Biochemist: The target is an ATP-cone domain-containing protein from the Microgenomates group: MDLQVQKKDGTLQPFDRSKISAGVMRSGAGIEEAENVTGQVETWAQGAAQNGVVGATELRAKVLEVLKTVNPTAGTAFESYQKPVVEPVEPESQPQV

The starting antibody Fv, numbered sequentially along each chain, is: VH: QVQLVQSGAEVKKPGSSVKVSCKASGYTYKRLIIHWVRQAPGQGLEWMGIIWADSGAAYYNQRFKGRVTITADESTSTAYMELSSLRSEDTAVYYCARLNPKPLVIDYWGQGTLVTVSS VL: DIVMTQTPLSLSVTPGQPASISCRSSQSLVYINGTNMLHWYLQKPGQSPQLLIYKASNRASGVPDRFSGSGSGTDFTLKISRVEAEDVGVYYCMQNVAVPSTFGQGTKLEIK

Here is the predicted structure of the unmutated complex.
Amino acid sequence: MDLQVQKKDGTLQPFDRSKISAGVMRSGAGIEEAENVTGQVETWAQGAAQNGVVGATELRAKVLEVLKTVNPTAGTAFESYQKPVVEPVEPESQPQV
Amino acid sequence: QVQLVQSGAEVKKPGSSVKVSCKASGYTYKRLIIHWVRQAPGQGLEWMGIIWADSGAAYYNQRFKGRVTITADESTSTAYMELSSLRSEDTAVYYCARLNPKPLVIDYWGQGTLVTVSS
Amino acid sequence: DIVMTQTPLSLSVTPGQPASISCRSSQSLVYINGTNMLHWYLQKPGQSPQLLIYKASNRASGVPDRFSGSGSGTDFTLKISRVEAEDVGVYYCMQNVAVPSTFGQGTKLEIK
Repeated sequence: MDLQVQKKDGTLQPFDRSKISAGVMRSGAGIEEAENVTGQVETWAQGAAQNGVVGATELRAKVLEVLKTVNPTAGTAFESYQKPVVEPVEPESQPQV
Repeated sequence: QVQLVQSGAEVKKPGSSVKVSCKASGYTYKRLIIHWVRQAPGQGLEWMGIIWADSGAAYYNQRFKGRVTITADESTSTAYMELSSLRSEDTAVYYCARLNPKPLVIDYWGQGTLVTVSS
Repeated sequence: DIVMTQTPLSLSVTPGQPASISCRSSQSLVYINGTNMLHWYLQKPGQSPQLLIYKASNRASGVPDRFSGSGSGTDFTLKISRVEAEDVGVYYCMQNVAVPSTFGQGTKLEIK
């Protein structure tokens, strides 16, 4: 099934496991946990999709739900991540681009 | 069966950059996930970062302060690690290593690439 | 970062005798499902590291049964029931429960 993610602006992107896993690792989780979270989220998304489409907001909420269950600390960090409108605080723990 | 073949040894001057390649072969899974780990002479192992070759998504150890860039070319099954602003303490053997999909653990390592930084 | 501390840092063993290496972590390596995210590697002289034990107690393919791993939480042990000459090298524990992944400082095993 060619699962699609609908972004807030209405555009569609393919469901991408690796983007989910990278995002989970950004919150401090290790690789096995990130891949396990992604697998659970993918299984859910396949069942929740309507005409092969799942909303990006729903997807993020599901990632957070699963992550908080297995790693509450990483879940809190994931929940707190937002596109920056606030000055960066000492960011030694953040990935560099 | 699975093989990771790295580019050859390099000698570099301080302040320059190095790019090490890692070509994977013999694998049966589409998702190639590569870690980079280095080992200074007589020292232990230090994790540098990870890449998912299919998407180009990467994550880096913060201690490198943006000096490391990890990329991949899925069409050639090759990952690359570039380290910039080289210093003498960057002298090390640089390894690429594959994450086994089941179990999720690093199993196959490349042969290593010695990078020597000297004036 | 999770700090991994190995003891001893150096081990000299008569062939046929047992060896034991300890790895302690600054934080629990237990994943919520009970799995210990601790792995052991051997780096033989002049070679790349090779996987010995994964998830605390599982032997990797091709690893002799004289190697065993045990432990949970923050305290882990690698045992070699009878050391052979081919076992020389540096043993590393490694965690992948959190980023960055981190290694112990290594335990050098030699034959006396």

Structural biologist: All structures and binding changes here are computed predictions, not laboratory measurements.

Biochemist: Could heavy-chain P101R with light-chain V97R cost the binder some of its grip?

Structural biologist: No, the predicted grip tightens greatly, and this design becomes the current lead. Heavy-chain P101 has no stable contact, whereas arginine forms a salt bridge with target E35, which heavy-chain R31 gives up. Light-chain R97 keeps the backbone hydrogen bond to target G30 and adds a salt bridge to E33. Positive charges plausibly suit this acidic helix, but neither replacement can be credited alone.

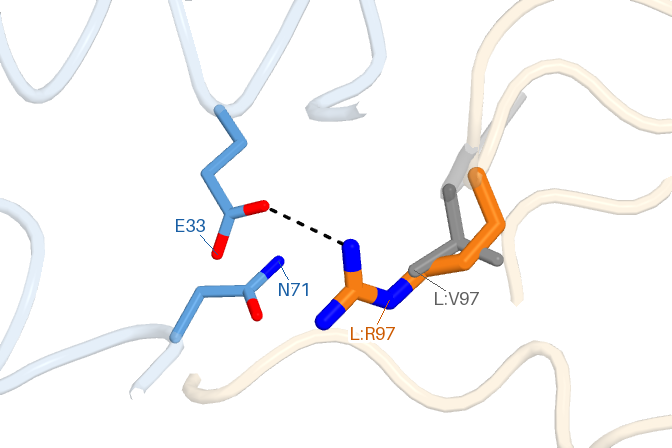
Light-chain V97R beside target E33 and N71, with the old side chain gray, the new one orange and target residues blue. The close-ups each come from a single predicted structure, whose polar contacts are dashed; the description keeps to bonds found in a majority of the models.

Biochemist: Were the binder to carry heavy-chain W52G, how would it fare?

Structural biologist: Likely far worse than the current lead. The tryptophan lies against target S18, S21, A22, M25 and I31 and hydrogen-bonds to E35. Glycine has no side chain to cover that surface, which probably explains the loss, though this design cannot be placed reliably on the target.

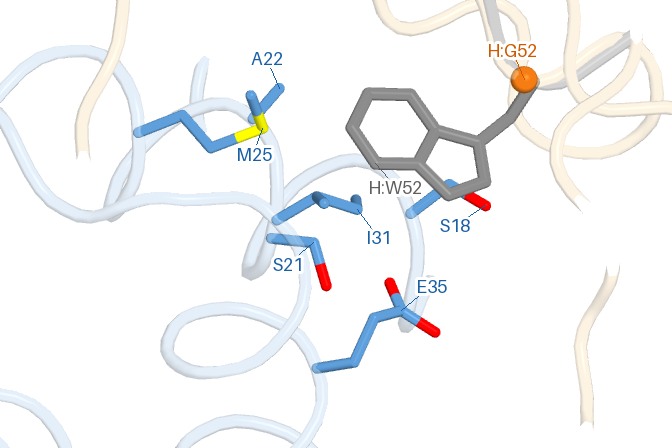
Heavy-chain W52G laid onto the earlier design's pose, with target S18, S21, A22, M25, I31 and E35.

Biochemist: Can you tell me whether heavy-chain A58K with light-chain N96L damages the interface?

Structural biologist: Yes, predicted binding suffers. Heavy-chain A58 only grazes target A22, while lysine reaches E92 and hydrogen-bonds with S93 in the target's tail. Light-chain 96 meets target I31 as either residue. The added contacts do not explain the decline, and this pair alone cannot show which replacement causes it.

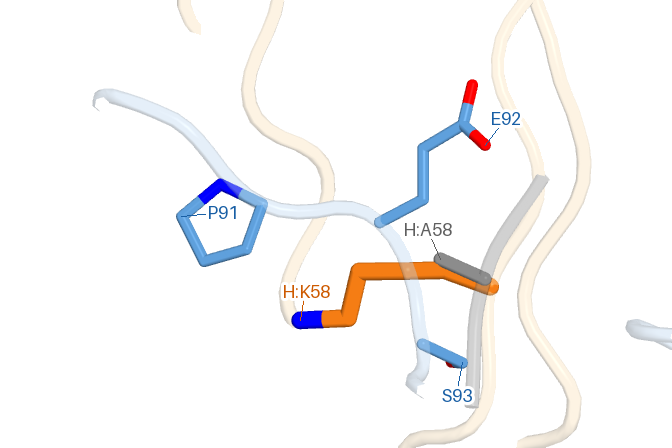
Heavy-chain A58K with target P91, E92 and S93.

Biochemist: Is light-chain A98L with V99Y beneficial, detrimental or neutral?

Structural biologist: Strongly detrimental, by prediction. Light-chain 98 only skims the target's G28 to G30 loop before and after. Light-chain Y99 keeps valine's backbone hydrogen bond to target G28 but loses its packing against M25. The pair may be too bulky for a site where the two backbones lie so close.

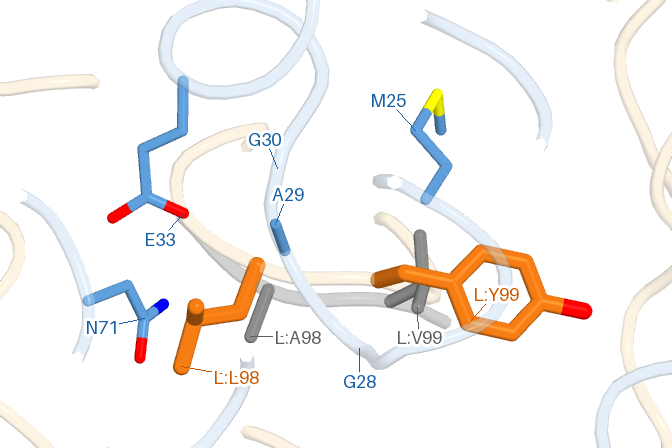
Light-chain V99Y and A98L with target M25, G28, A29, G30 and N71.

Biochemist: Could light-chain Y31F loosen the grip?

Structural biologist: No, the modelled grip stays about as before, and the current lead keeps its tyrosine. That residue rests on target E33 and hydrogen-bonds to N36. Phenylalanine loses the bond but lies against target E33, N36 and V70, while several contacts shift elsewhere. The hydroxyl therefore seems dispensable.

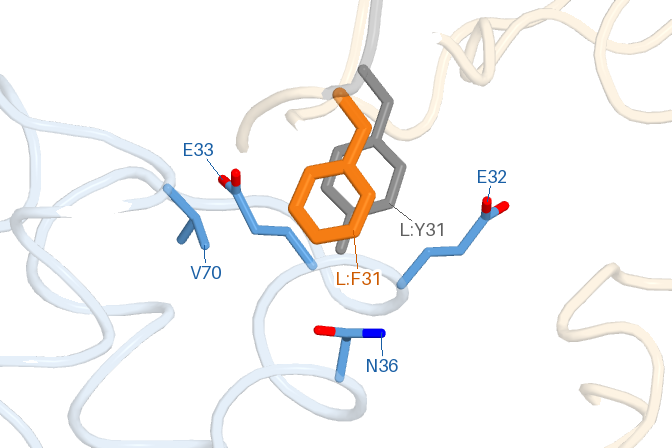
Light-chain Y31F with target E32, E33, N36 and V70.

Biochemist: How would a design with heavy-chain W52Y and D107L fare?

Structural biologist: Likely worse than the current lead. Tyrosine preserves the hydrogen bond to target E35 and the packing against S18, S21 and M25, but no longer reaches A22 or I31. Heavy-chain 107 makes no lasting contact either way. The smaller ring is a plausible cause, although D107L could act indirectly through the shape of its loop.

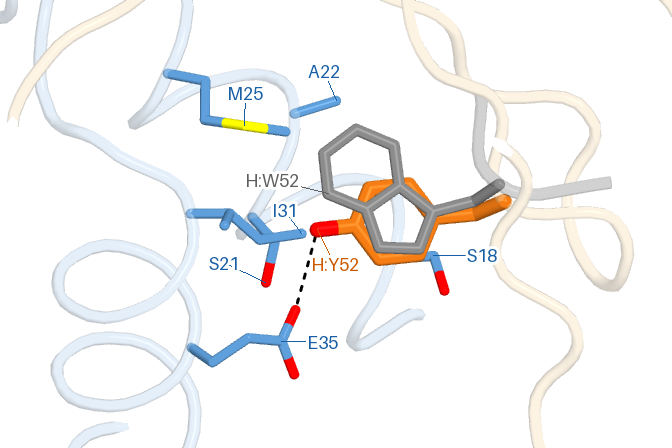
Heavy-chain W52Y with target S18, S21, A22, M25, I31 and E35.

Biochemist: Does heavy-chain W52D damage the interface?

Structural biologist: Yes, binding is expected to suffer badly. No trustworthy pose emerges, so I cannot give new contacts. Aspartate is too small to reproduce tryptophan's broad cover of the target around M25 and I31, and its negative charge would probably sit poorly near target E35.

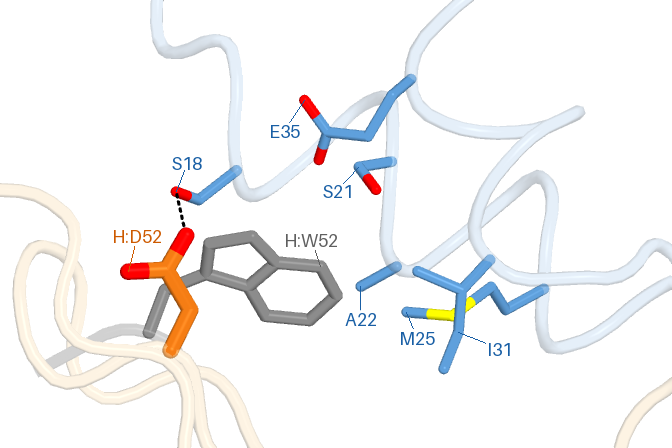
Heavy-chain W52D with target S18, S21, A22, M25, I31 and E35.

Biochemist: Choose one label for light-chain N96L alone: beneficial, detrimental or neutral.

Structural biologist: Detrimental, by a large predicted margin. Both side chains touch target I31, and the only contact lost is between heavy-chain A57 and target K19, so the contacts do not account for so large a drop. The result does suggest that N96L drives the earlier paired loss, with heavy-chain A58K perhaps softening it.

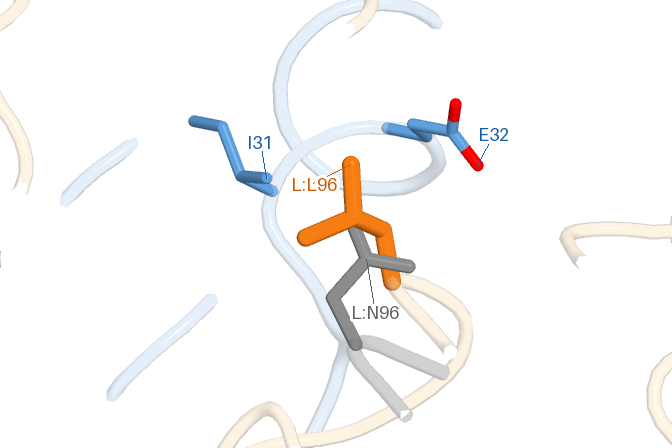
Light-chain N96L with target I31 and E32.

Biochemist: Could heavy-chain R101K with L104N cost the binder some grip?

Structural biologist: Yes, the predicted grip loosens sharply. In the current lead, heavy-chain R101 pairs with target E35, and heavy-chain L104 lies against target E32 and E35. The new design's placement is too uncertain to read. Lysine keeps the charge with less reach, and asparagine offers less nonpolar surface, so either could contribute.

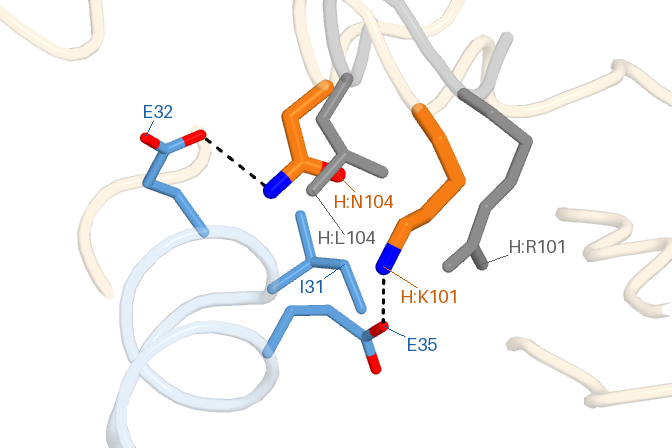
Heavy-chain L104N and R101K with target I31, E32 and E35.

Biochemist: Were the binder to carry light-chain V99S, how would it compare?

Structural biologist: Likely far better, and the replacement joins the current lead. Serine retains valine's packing against target M25 and G28 and its backbone bond to G28, then adds a hydrogen bond to the backbone of A29. A small hydroxyl side chain seems well matched to this loop's exposed backbone. The gain comes even though light-chain Y31 loses its bond to target N36.

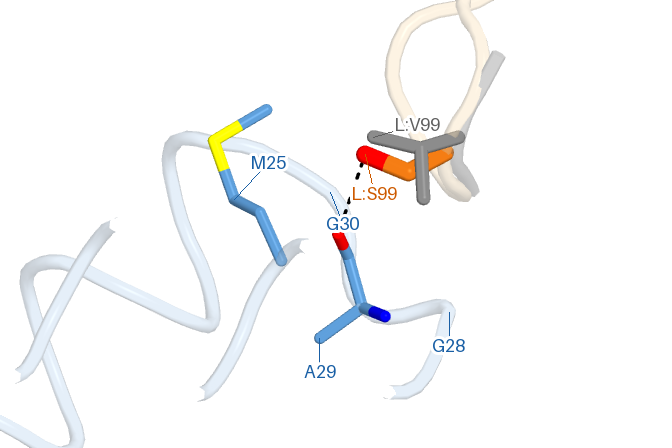
Light-chain V99S with target M25, G28, A29 and G30.

Biochemist: Can you tell me whether light-chain S99N harms the interface?

Structural biologist: Yes, computed binding falls steeply. Asparagine hydrogen-bonds to the target backbone at M25 instead of A29, and heavy-chain I50 and Y59 both lose contact with target M25. Polarity alone is apparently insufficient, and the larger side chain may disturb the packing around that methionine.

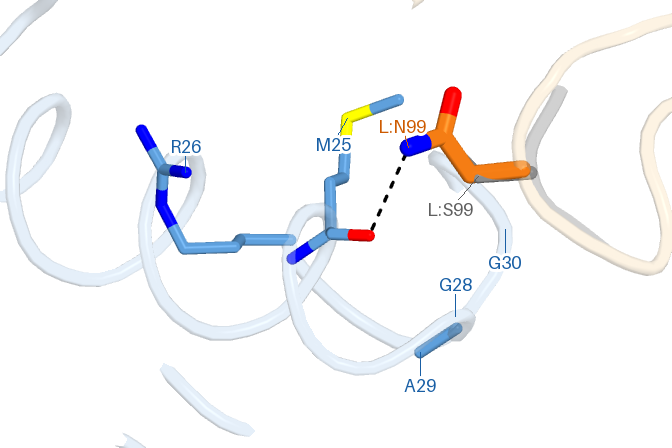
Light-chain S99N with target M25, R26, G28, A29 and G30.

Biochemist: Would you call heavy-chain W52Y with light-chain S99T beneficial, detrimental or neutral?

Structural biologist: Detrimental in the prediction. Threonine keeps serine's contacts, including the bond to target A29. Tyrosine again misses target A22 and I31, while heavy-chain I50 and Y59 lose target I31 and M25, respectively. That points toward W52Y, but threonine's extra methyl group cannot be ruled out.

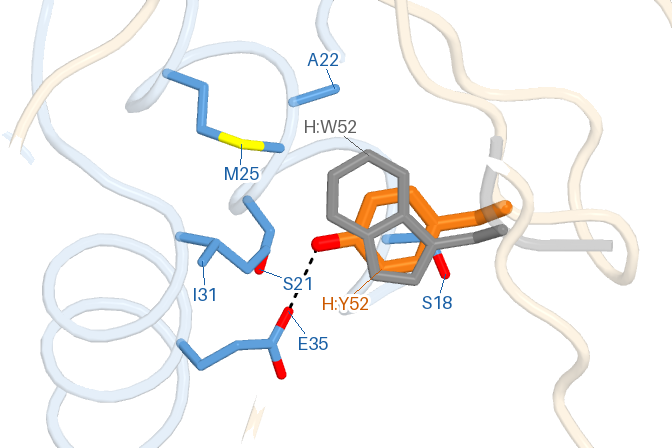
Heavy-chain W52Y among target S18, S21, A22, M25, I31 and E35.

Biochemist: Could heavy-chain L104Y with light-chain M37L weaken the grip?

Structural biologist: No, the modelled grip tightens, and both replacements enter the current lead. Heavy-chain Y104 rests against target E32 and E35 as leucine does, and the salt bridge from heavy-chain R101 to target E35, absent from the preceding lead's model, reappears. Light-chain L37 only brushes target E32, where methionine packs fully. The broad ring may cover the glutamates' carbon chains better, but the two effects are not separated.

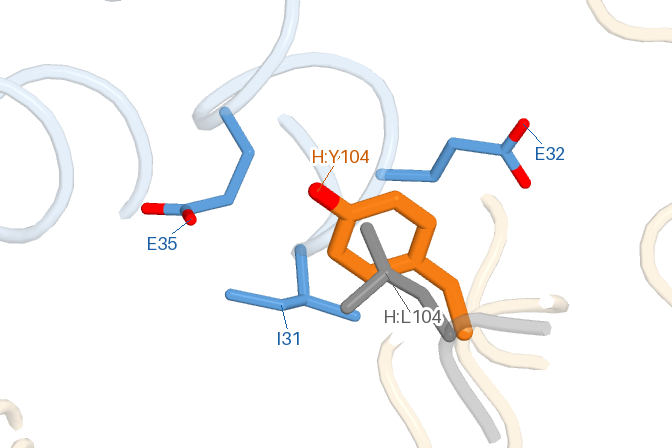
Heavy-chain L104Y with target I31, E32 and E35.

Biochemist: How would the binder fare with heavy-chain G56H and Y104N?

Structural biologist: Likely worse than the current lead. Histidine gains only a glancing contact with target S93, where glycine has no stable partner. Asparagine trades tyrosine's packing against target E32 and E35 for faint contact with I31 and E32, and heavy-chain I50 loses target I31. Reduced cover of this helix is a reasonable explanation, though G56H may share the blame.

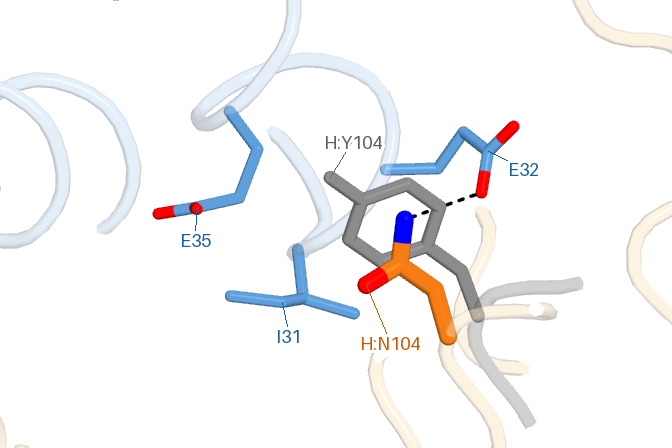
Heavy-chain Y104N with target I31, E32 and E35.

Biochemist: Does heavy-chain S55T with light-chain R97L damage the interface?

Structural biologist: No, binding is predicted to hold about level, and the current lead stays. Threonine keeps serine's hydrogen bond to target S18 and adds packing against D16 and S18. Leucine loses the salt bridge to target E33 but retains the backbone bond to G30. Either that bridge matters little or the new packing offsets its loss.

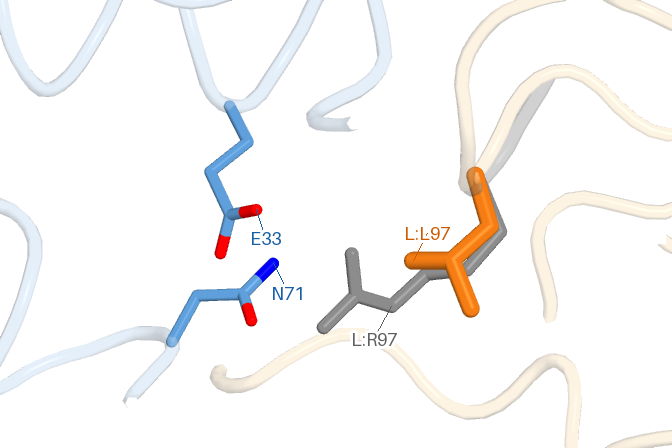
Light-chain R97L with target E33 and N71.

Biochemist: Which label fits light-chain R97K with S99W: beneficial, detrimental or neutral?

Structural biologist: Detrimental, with a large predicted loss. Lysine preserves the links to target G30 and E33. Tryptophan still meets target M25 and G28, but lacks the hydrogen bonds that serine makes in the current lead to the backbone of M25 and A29. New heavy-chain contacts with the target's tail do not compensate. Bulk at light-chain 99 is the likelier cause, though it is not isolated here.

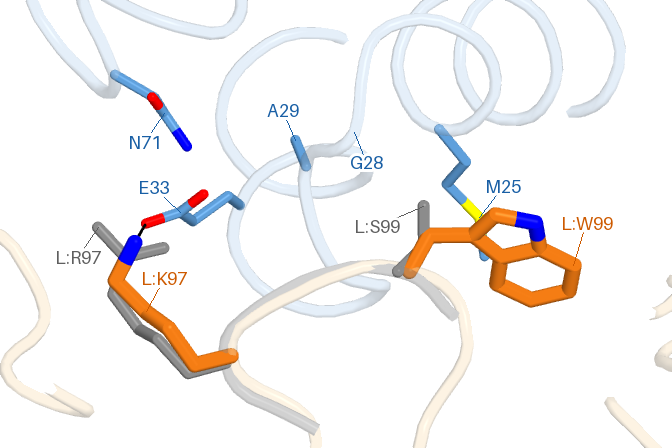
Light-chain S99W and R97K with target M25, G28, A29, E33 and N71.

Biochemist: Which design comes out best overall?

Structural biologist: The one carrying heavy-chain P101R and L104Y with light-chain M37L, V97R and V99S. It is predicted to bind far better than the start, with a confidently modelled interface. Its sequence is: VH: QVQLVQSGAEVKKPGSSVKVSCKASGYTYKRLIIHWVRQAPGQGLEWMGIIWADSGAAYYNQRFKGRVTITADESTSTAYMELSSLRSEDTAVYYCARLNRKPYVIDYWGQGTLVTVSS VL: DIVMTQTPLSLSVTPGQPASISCRSSQSLVYINGTNLLHWYLQKPGQSPQLLIYKASNRASGVPDRFSGSGSGTDFTLKISRVEAEDVGVYYCMQNRASPSTFGQGTKLEIK

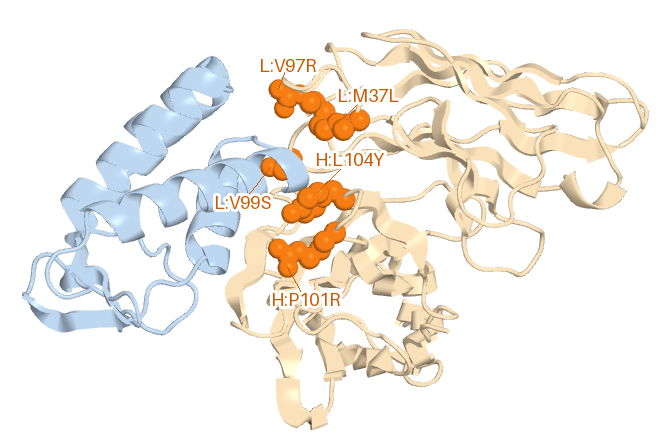
The whole final complex, with the target pale blue, the binder pale orange and side chains that differ from the start as orange spheres.

Biochemist: What does this target want from a binder?

Structural biologist: The predictions most clearly favor tryptophan at heavy-chain 52, spanning the target's helices around M25 and I31, and a small hydrogen-bonding serine at light-chain 99 against the target's G28 and A29 backbone. They also prefer asparagine to leucine at light-chain 96.

Along the target's acidic E32, E33 and E35, they favor arginine at heavy-chain 101 and a large side chain such as tyrosine at heavy-chain 104, although that evidence comes from paired replacements. Light-chain 97 seems more flexible, keeping its backbone bond with every residue tried, and light-chain 31 accepts tyrosine or phenylalanine.

They argue against shrinking heavy-chain 52, putting asparagine at heavy-chain 104, or placing asparagine or an aromatic ring at light-chain 99. Extra contacts with the target's tail do not appear to make up for disturbing this core.